We start with a 63-residue minibinder that lays its second strand along a target strand and rests its first helix on a neighbouring target loop. The target is the tRNA threonylcarbamoyladenosine biosynthesis protein TsaE from Alphaproteobacteria bacterium MarineAlpha5_Bin5. None of these binders has been made or assayed: structures and binding effects alike are computed.

The target: MIDQKNNFYNLEDLEIFAKNFIKKLSRGSIVCLKGELGSGKTTFARFIINSIYDSKKISRPISIKSPSFPILLTYDLHGLEIFHYDLYRIKNISELDQLDILENIKNSITLIEWPDLLIKKNFNHDFYLIELIIHNENQRKINIK

The starting design: MVYDVDLKTLDRFMEEVKRMYEREGGFFMHVKQKGDRYRVKFLPADEELAKRLREAMDKVLRR

The two are predicted to dock like this:
Amino acid sequence: MIDQKNNFYNLEDLEIFAKNFIKKLSRGSIVCLKGELGSGKTTFARFIINSIYDSKKISRPISIKSPSFPILLTYDLHGLEIFHYDLYRIKNISELDQLDILENIKNSITLIEWPDLLIKKNFNHDFYLIELIIHNENQRKINIK
Amino acid sequence: MVYDVDLKTLDRFMEEVKRMYEREGGFFMHVKQKGDRYRVKFLPADEELAKRLREAMDKVLRR
Repeated sequence: MIDQKNNFYNLEDLEIFAKNFIKKLSRGSIVCLKGELGSGKTTFARFIINSIYDSKKISRPISIKSPSFPILLTYDLHGLEIFHYDLYRIKNISELDQLDILENIKNSITLIEWPDLLIKKNFNHDFYLIELIIHNENQRKINIK
Repeated sequence: MVYDVDLKTLDRFMEEVKRMYEREGGFFMHVKQKGDRYRVKFLPADEELAKRLREAMDKVLRR
């Protein structure tokens, strides 16, 4: 059951949300994370990654770094790869094309922070769009499309 | 150019890479995490940048 009755999430609620959300994910899944700076996109991405490790009964990574251009992070879970991109510093489509994001999708779960430029490119792939909206210091509102 | 490093070394690599990218650009750093080890691959645009990246990362390793 989705516990969306108040639509506001503290940190523990976000973690629980991520644990349930990853049940929808498989090879080829793309998760776009949208929200203002400080909204919790990277924290939510960490919850997703850790939840996937837990679901595979693999010990969580010691540290989940925040990716930033030009640094790209990949997690290898016995042949399943999780790609974690942060496109905040990407200025134009030419730089986006250099990352070859679309070429890596088929056998991976792809997490993309700051996805606007990629979405504008109108890539012909299904994806989840999760928007984190700051409600107050300790709570976020989650929109899913 | 491939390195296999622990978390402490990865942190130092990431700090140096960010500084270099601001000055030079033209490369990516791909980090694959498996357990407590990190496989780091650099994808420079040309050989001169590859040489400078190698020198910088080797310097990080000596510390």

Binder M29, V31 and Q33 form backbone hydrogen bonds with target P70, L72 and T74, while F28 lies against target F69, P70, Q98 and L99. From the helix, M14, V17, K18 and Y21 cover target F69 to I71, and D11 pairs with target K65. Throughout, residues we name from 61 upward are the target's, and lower ones the binder's.

## Round 1

K18→F, M29→R and V31→L together are predicted to be harmful. No reliable pose emerges. Originally, K18 and M29 touch target I71 and V31 touches L73, so a charged arginine may be unwelcome on this greasy patch.

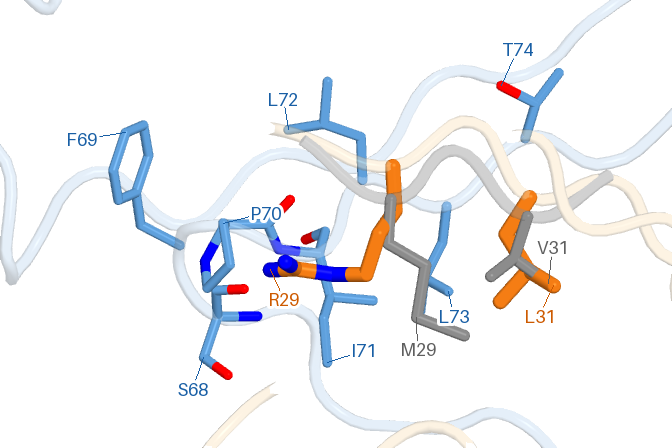
M29→R and V31→L laid onto the earlier pose near target I71 and L73, with old side chains gray, new ones orange and target residues blue. Only one of the repeated predictions is pictured each time, with dashes for its possible hydrogen bonds; a bond that most other predictions lack is treated as absent in the text.

## Round 2

F27→I, K34→Q and D36→E are predicted to be harmless, though no improvement. All three positions are peripheral. E36 settles against target I62 and K18 gains a hydrogen bond to S68, but H30 and Q33 lose theirs to T74, perhaps an even trade. We keep the start.

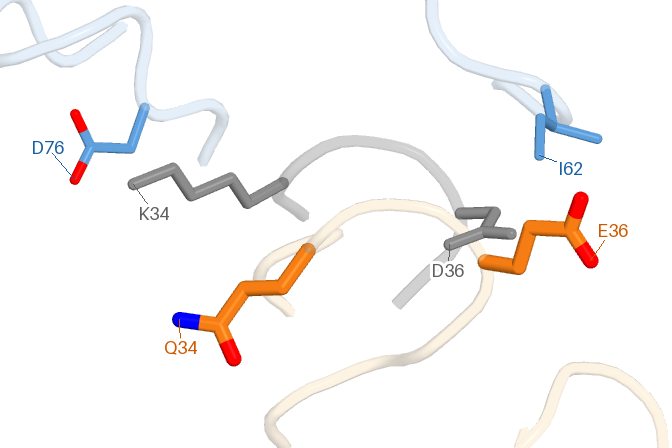
D36→E and K34→Q with target I62 and D76.

## Round 3

With E22→D and K32→Y, we expect little change in affinity, although the pose is uncertain. E22 has no stable contact to lose, while tyrosine cannot reproduce K32's salt bridge to target E81. Neither mutation is kept.

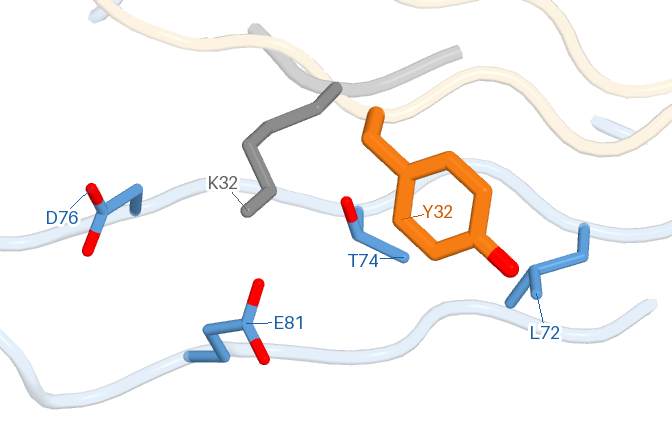
K32→Y beside target T74, D76 and E81.

## Round 4

V17→I, K18→F, E22→G and K32→R are expected to reduce affinity. The variant cannot be placed with confidence. The changes at 17 and 18 add bulk against target I71, and glycine may loosen the helix, but these are guesses.

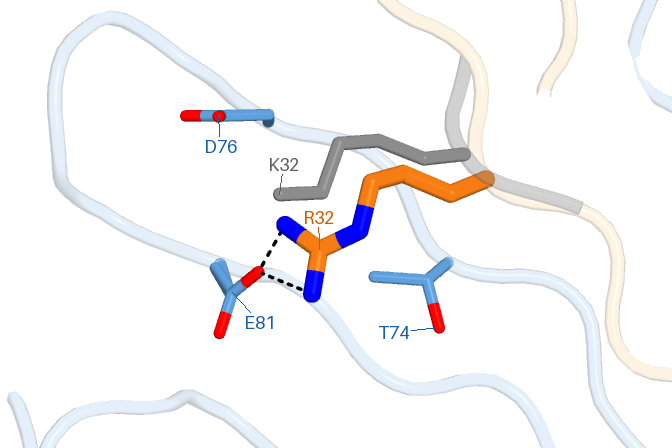
K32→R near target T74, D76 and E81.

## Round 5

Next come F28→P, M29→L, V31→P and Q33→L, a set predicted to be harmful. Again the pose is unresolved. Proline lacks a backbone NH, so it probably disrupts strand pairing at 31, where valine bonds to target L72 and T74.

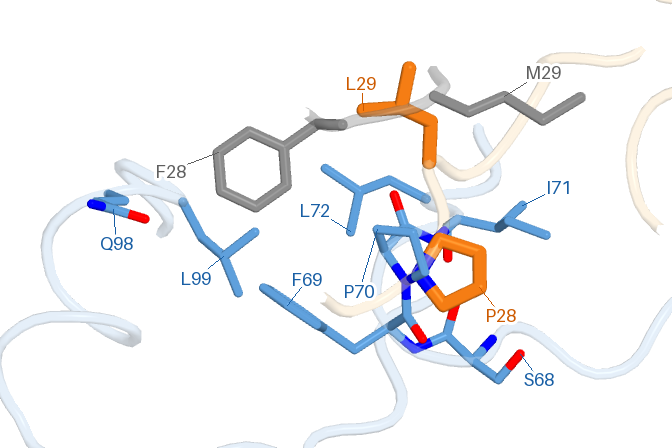
F28→P and M29→L laid onto the earlier pose near target P70, I71 and L72.

## Round 6

Y21→Q, F27→V and F28→D should, by prediction, reduce affinity. We have no trustworthy pose, but the rings that cover target F69 and P70 both become polar side chains, plausibly a poor match for that nonpolar surface.

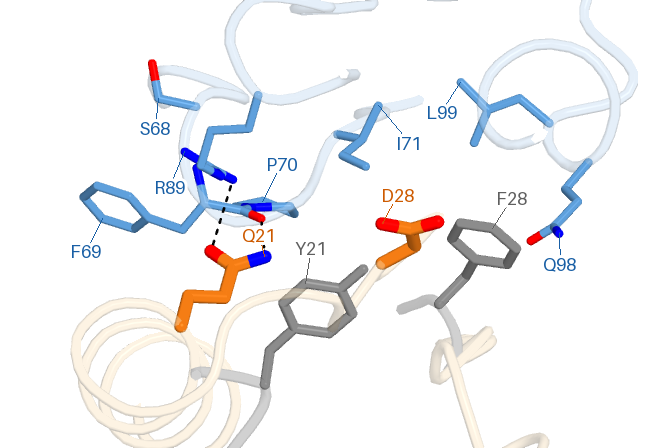
F28→D and Y21→Q around target F69, P70 and L99.

## Round 7

The combination of M14→D, Y21→W, F28→T and V31→W is predicted to be harmful. Its placement is uncertain. Aspartate puts charge where methionine meets target I71, threonine gives up the F28 ring, and tryptophan may crowd L73.

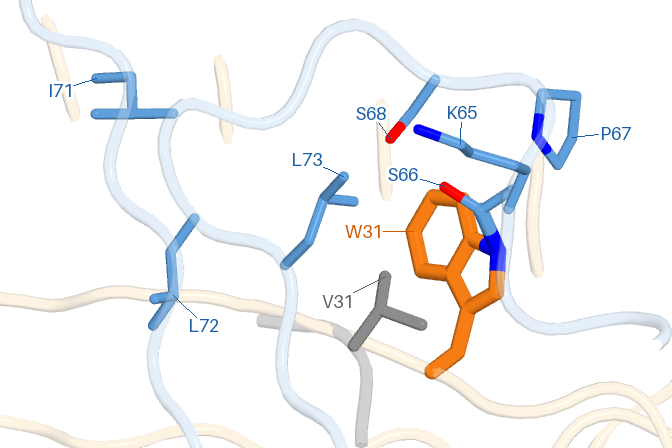
V31→W near target I71, L72 and L73.

## Round 8

V17→L with F28→M is expected to reduce affinity. No dependable pose results, although both positions stay hydrophobic. Perhaps flexible methionine cannot replace a flat ring against target P70 and L99. The start remains our working design.

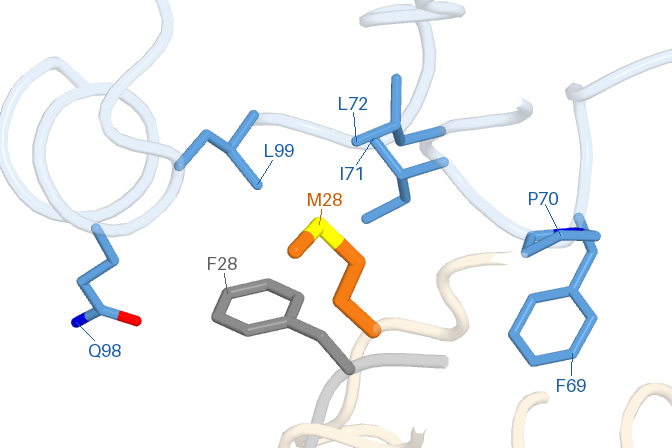
F28→M among target F69, P70, Q98 and L99.

## Round 9

E15→D, Q33→V, P44→A and A45→K are expected to enhance affinity greatly. V33 keeps the backbone bond to target T74, adds one to D76 and leans on Y75, though K32 stops resting on T74. Valine favors strands and suits an aromatic neighbour. The other mutated positions make no lasting contact, so V33 is the likeliest contributor, without being isolated. All four enter the working design.

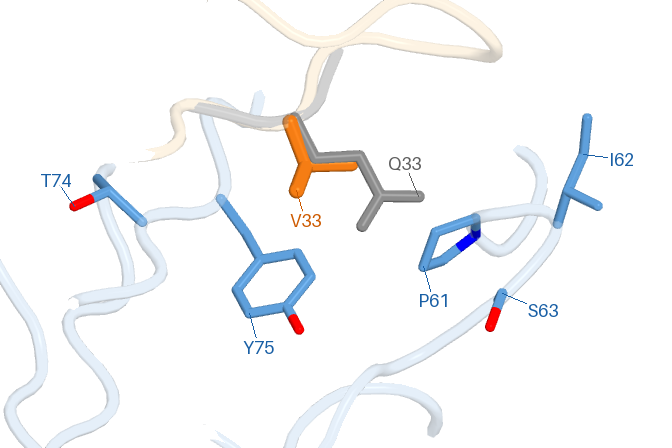
Q33→V beside target T74 and Y75.

## Round 10

M14→F, K18→S and K32→N are predicted to be helpful. The pose shifts. Where methionine reaches target K65 and I71, F14 also reaches I64, P67 and F69, suggesting that a broad ring fills this loop better. Position 18 moves from I71 to F69, and N32 trades the E81 salt bridge for a hydrogen bond to T74. D11 loses its salt bridge too. We carry all three forward.

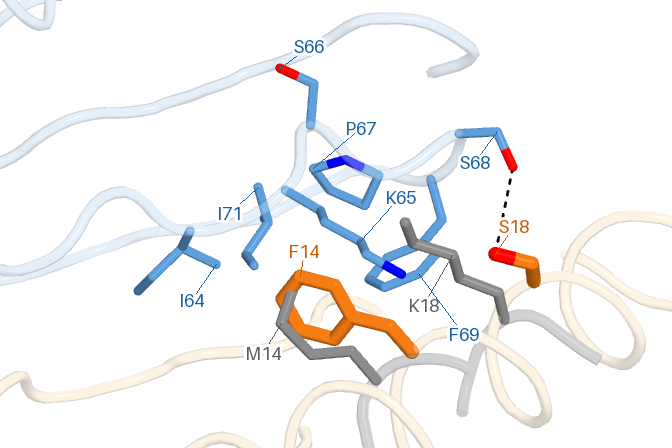
M14→F and K18→S along the target segment from I64 to I71.

## Round 11

For F14→M, S18→E, N32→K and V33→Q, the prediction is a large reduction in affinity. Position 14 loses target I71, and 33 leaves Y75 for P61. K32 swaps its hydrogen bond for salt bridges to D76 and E81, and E18 bonds to S68. These polar gains apparently cannot replace the packing, so the working design stands.

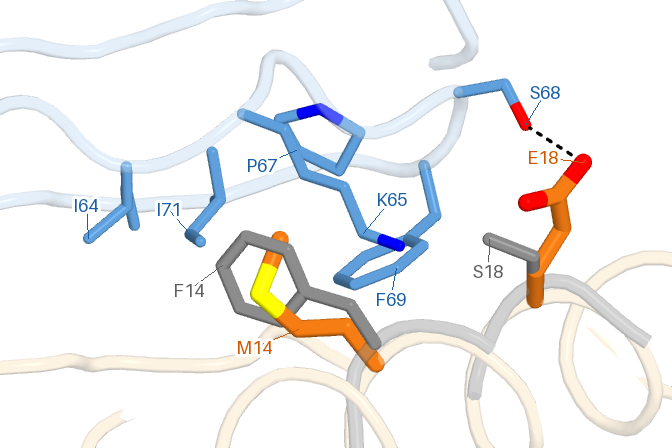
F14→M and S18→E near target S68, F69 and I71.

## Round 12

H30→I, N32→E and L43→W are predicted to be harmful. Positions 30 and 32 both lose their hydrogen bonds to target T74, whose hydroxyl isoleucine cannot partner. W43 keeps Q98 but loses L99, and F14 slips off K65, P67 and I71. We discard the set.

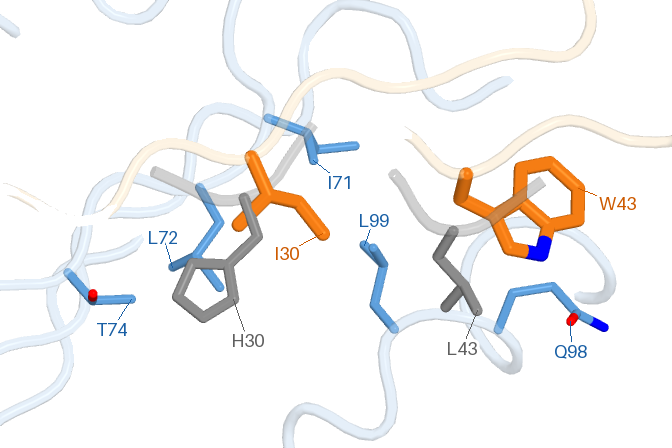
H30→I and L43→W with target L72, T74, Q98 and L99.

## Round 13

We expect Y21→L, G26→N, V31→L and N32→L to reduce affinity sharply. L21 keeps target R89 but loses F69, P70 and tyrosine's hydrogen bond to E95. L32 cannot hydrogen-bond to T74 through its side chain. L31 stays paired and N26 bonds to R89, yet F14 again loses much of its seat, possibly because the larger leucine at 31 displaces it.

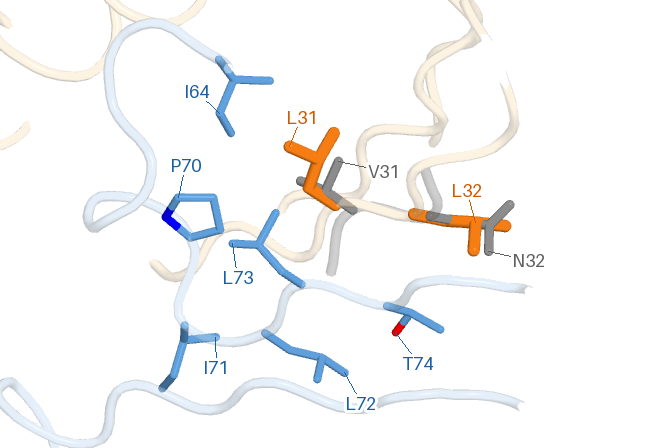
V31→L and N32→L against target L72, L73 and T74.

## Round 14

F28→S with L43→F is predicted to be very harmful. In the working design, F28 spans target P70, I71, L72, Y85, L87 and L99; serine touches only P70. F43 lets go of Q98 and L99, and H30 loses T74. Emptying this hydrophobic pocket probably explains much of the drop.

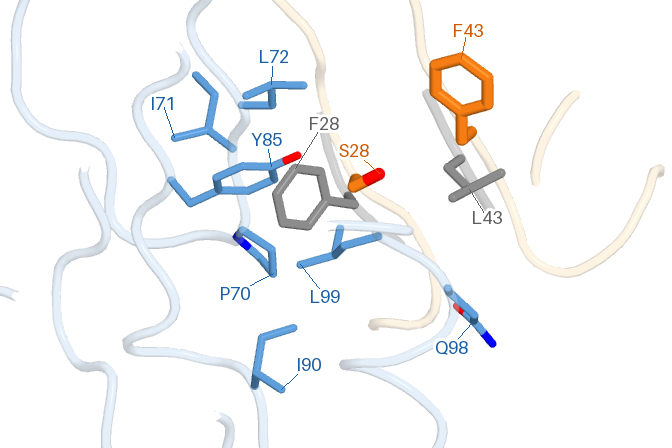
F28→S and L43→F by target L72, Y85 and L99.

## Round 15

V17→L and E22→D are expected to enhance affinity. Leucine stays on target F69, which F27 now joins and S18 leaves. The shorter acid at 22 forms a salt bridge with R89, where glutamate has no regular partner. Both mutations appeared earlier without a gain, so context seems to matter. This becomes the working design.

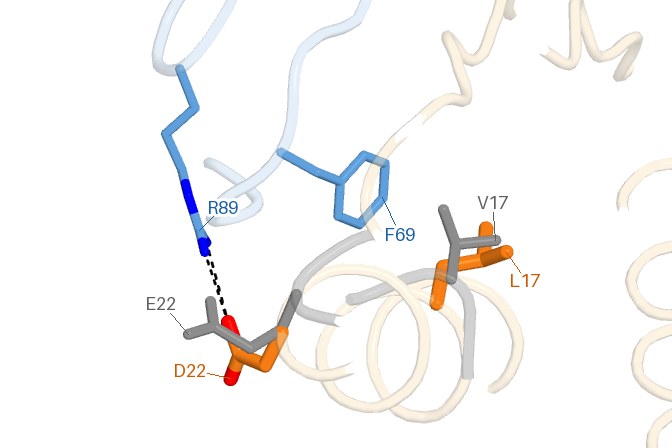
V17→L and E22→D with target F69 and R89.

## Round 16

F14→L, Y21→F and V33→Q are predicted to be strongly harmful. L14 retains only target P67 and F69, and Q33 gives up Y75. F21 leaves F69, P70 and R89 and merely grazes S68, and the D22 salt bridge disappears. Tyrosine's hydroxyl may help position the helix, but the accompanying mutations blur that reading.

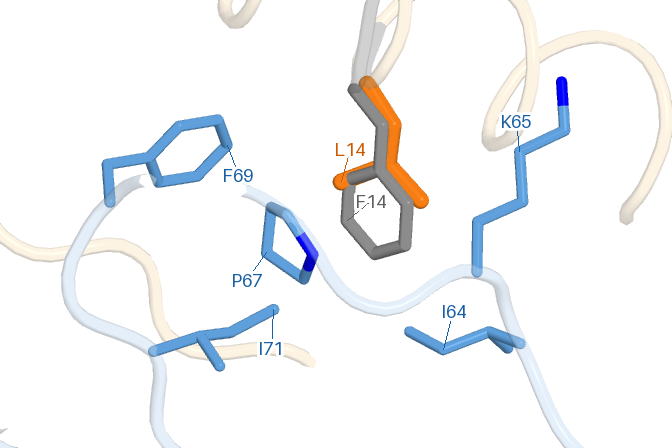
F14→L amid target I64, K65, P67, F69 and I71.

## Round 17

V31→L, N32→D and V33→A are expected to reduce affinity substantially. The backbone bonds survive, D32 still bonds to target T74, and L31 even adds I71. The visible loss is Y75, which alanine no longer reaches. The contacts only partly explain so large a drop.

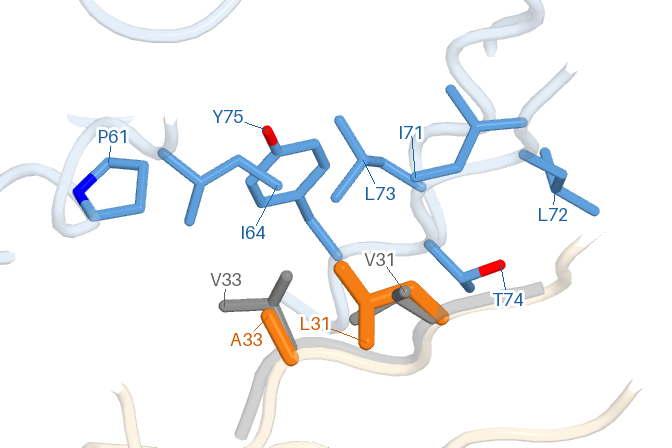
V31→L and V33→A near target I71, L73 and Y75.

## What the target asks for

The best design is that of round 15, which also carries the mutations of rounds 9 and 10. Its modelled interface is confident, and its predicted affinity is far above the start's.

The final design: MVYDVDLKTLDRFFDELSRMYDREGGFFMHVNVKGDRYRVKFLAKDEELAKRLREAMDKVLRR

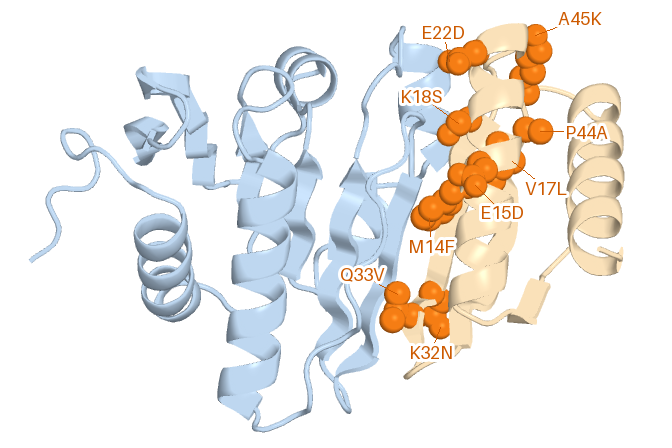
The final complex, with the target pale blue, the binder pale orange and side chains that differ from the start as orange spheres.

The predictions favor a binder strand paired with target P70 to T74, with M29 against I71, compact valines at 31 and 33 against L73 and Y75, and polar H30 and N32 bonding to T74. Around it they favor aromatic rings: F14 in the loop from target I64 onward, Y21 over F69 and P70, and F28 against L72, Y85 and L99. Leucines at 17 and 43 meet target F69 and Q98. At the rim, short polar side chains fit, with D15 pairing with target K65, S18 with S68 and D22 with R89.

They disfavor prolines in the pairing strand, replacing those rings, enlarging V31, and trading hydrophobic packing for salt bridges. Since the mutations always come in groups, each single-position preference remains an inference.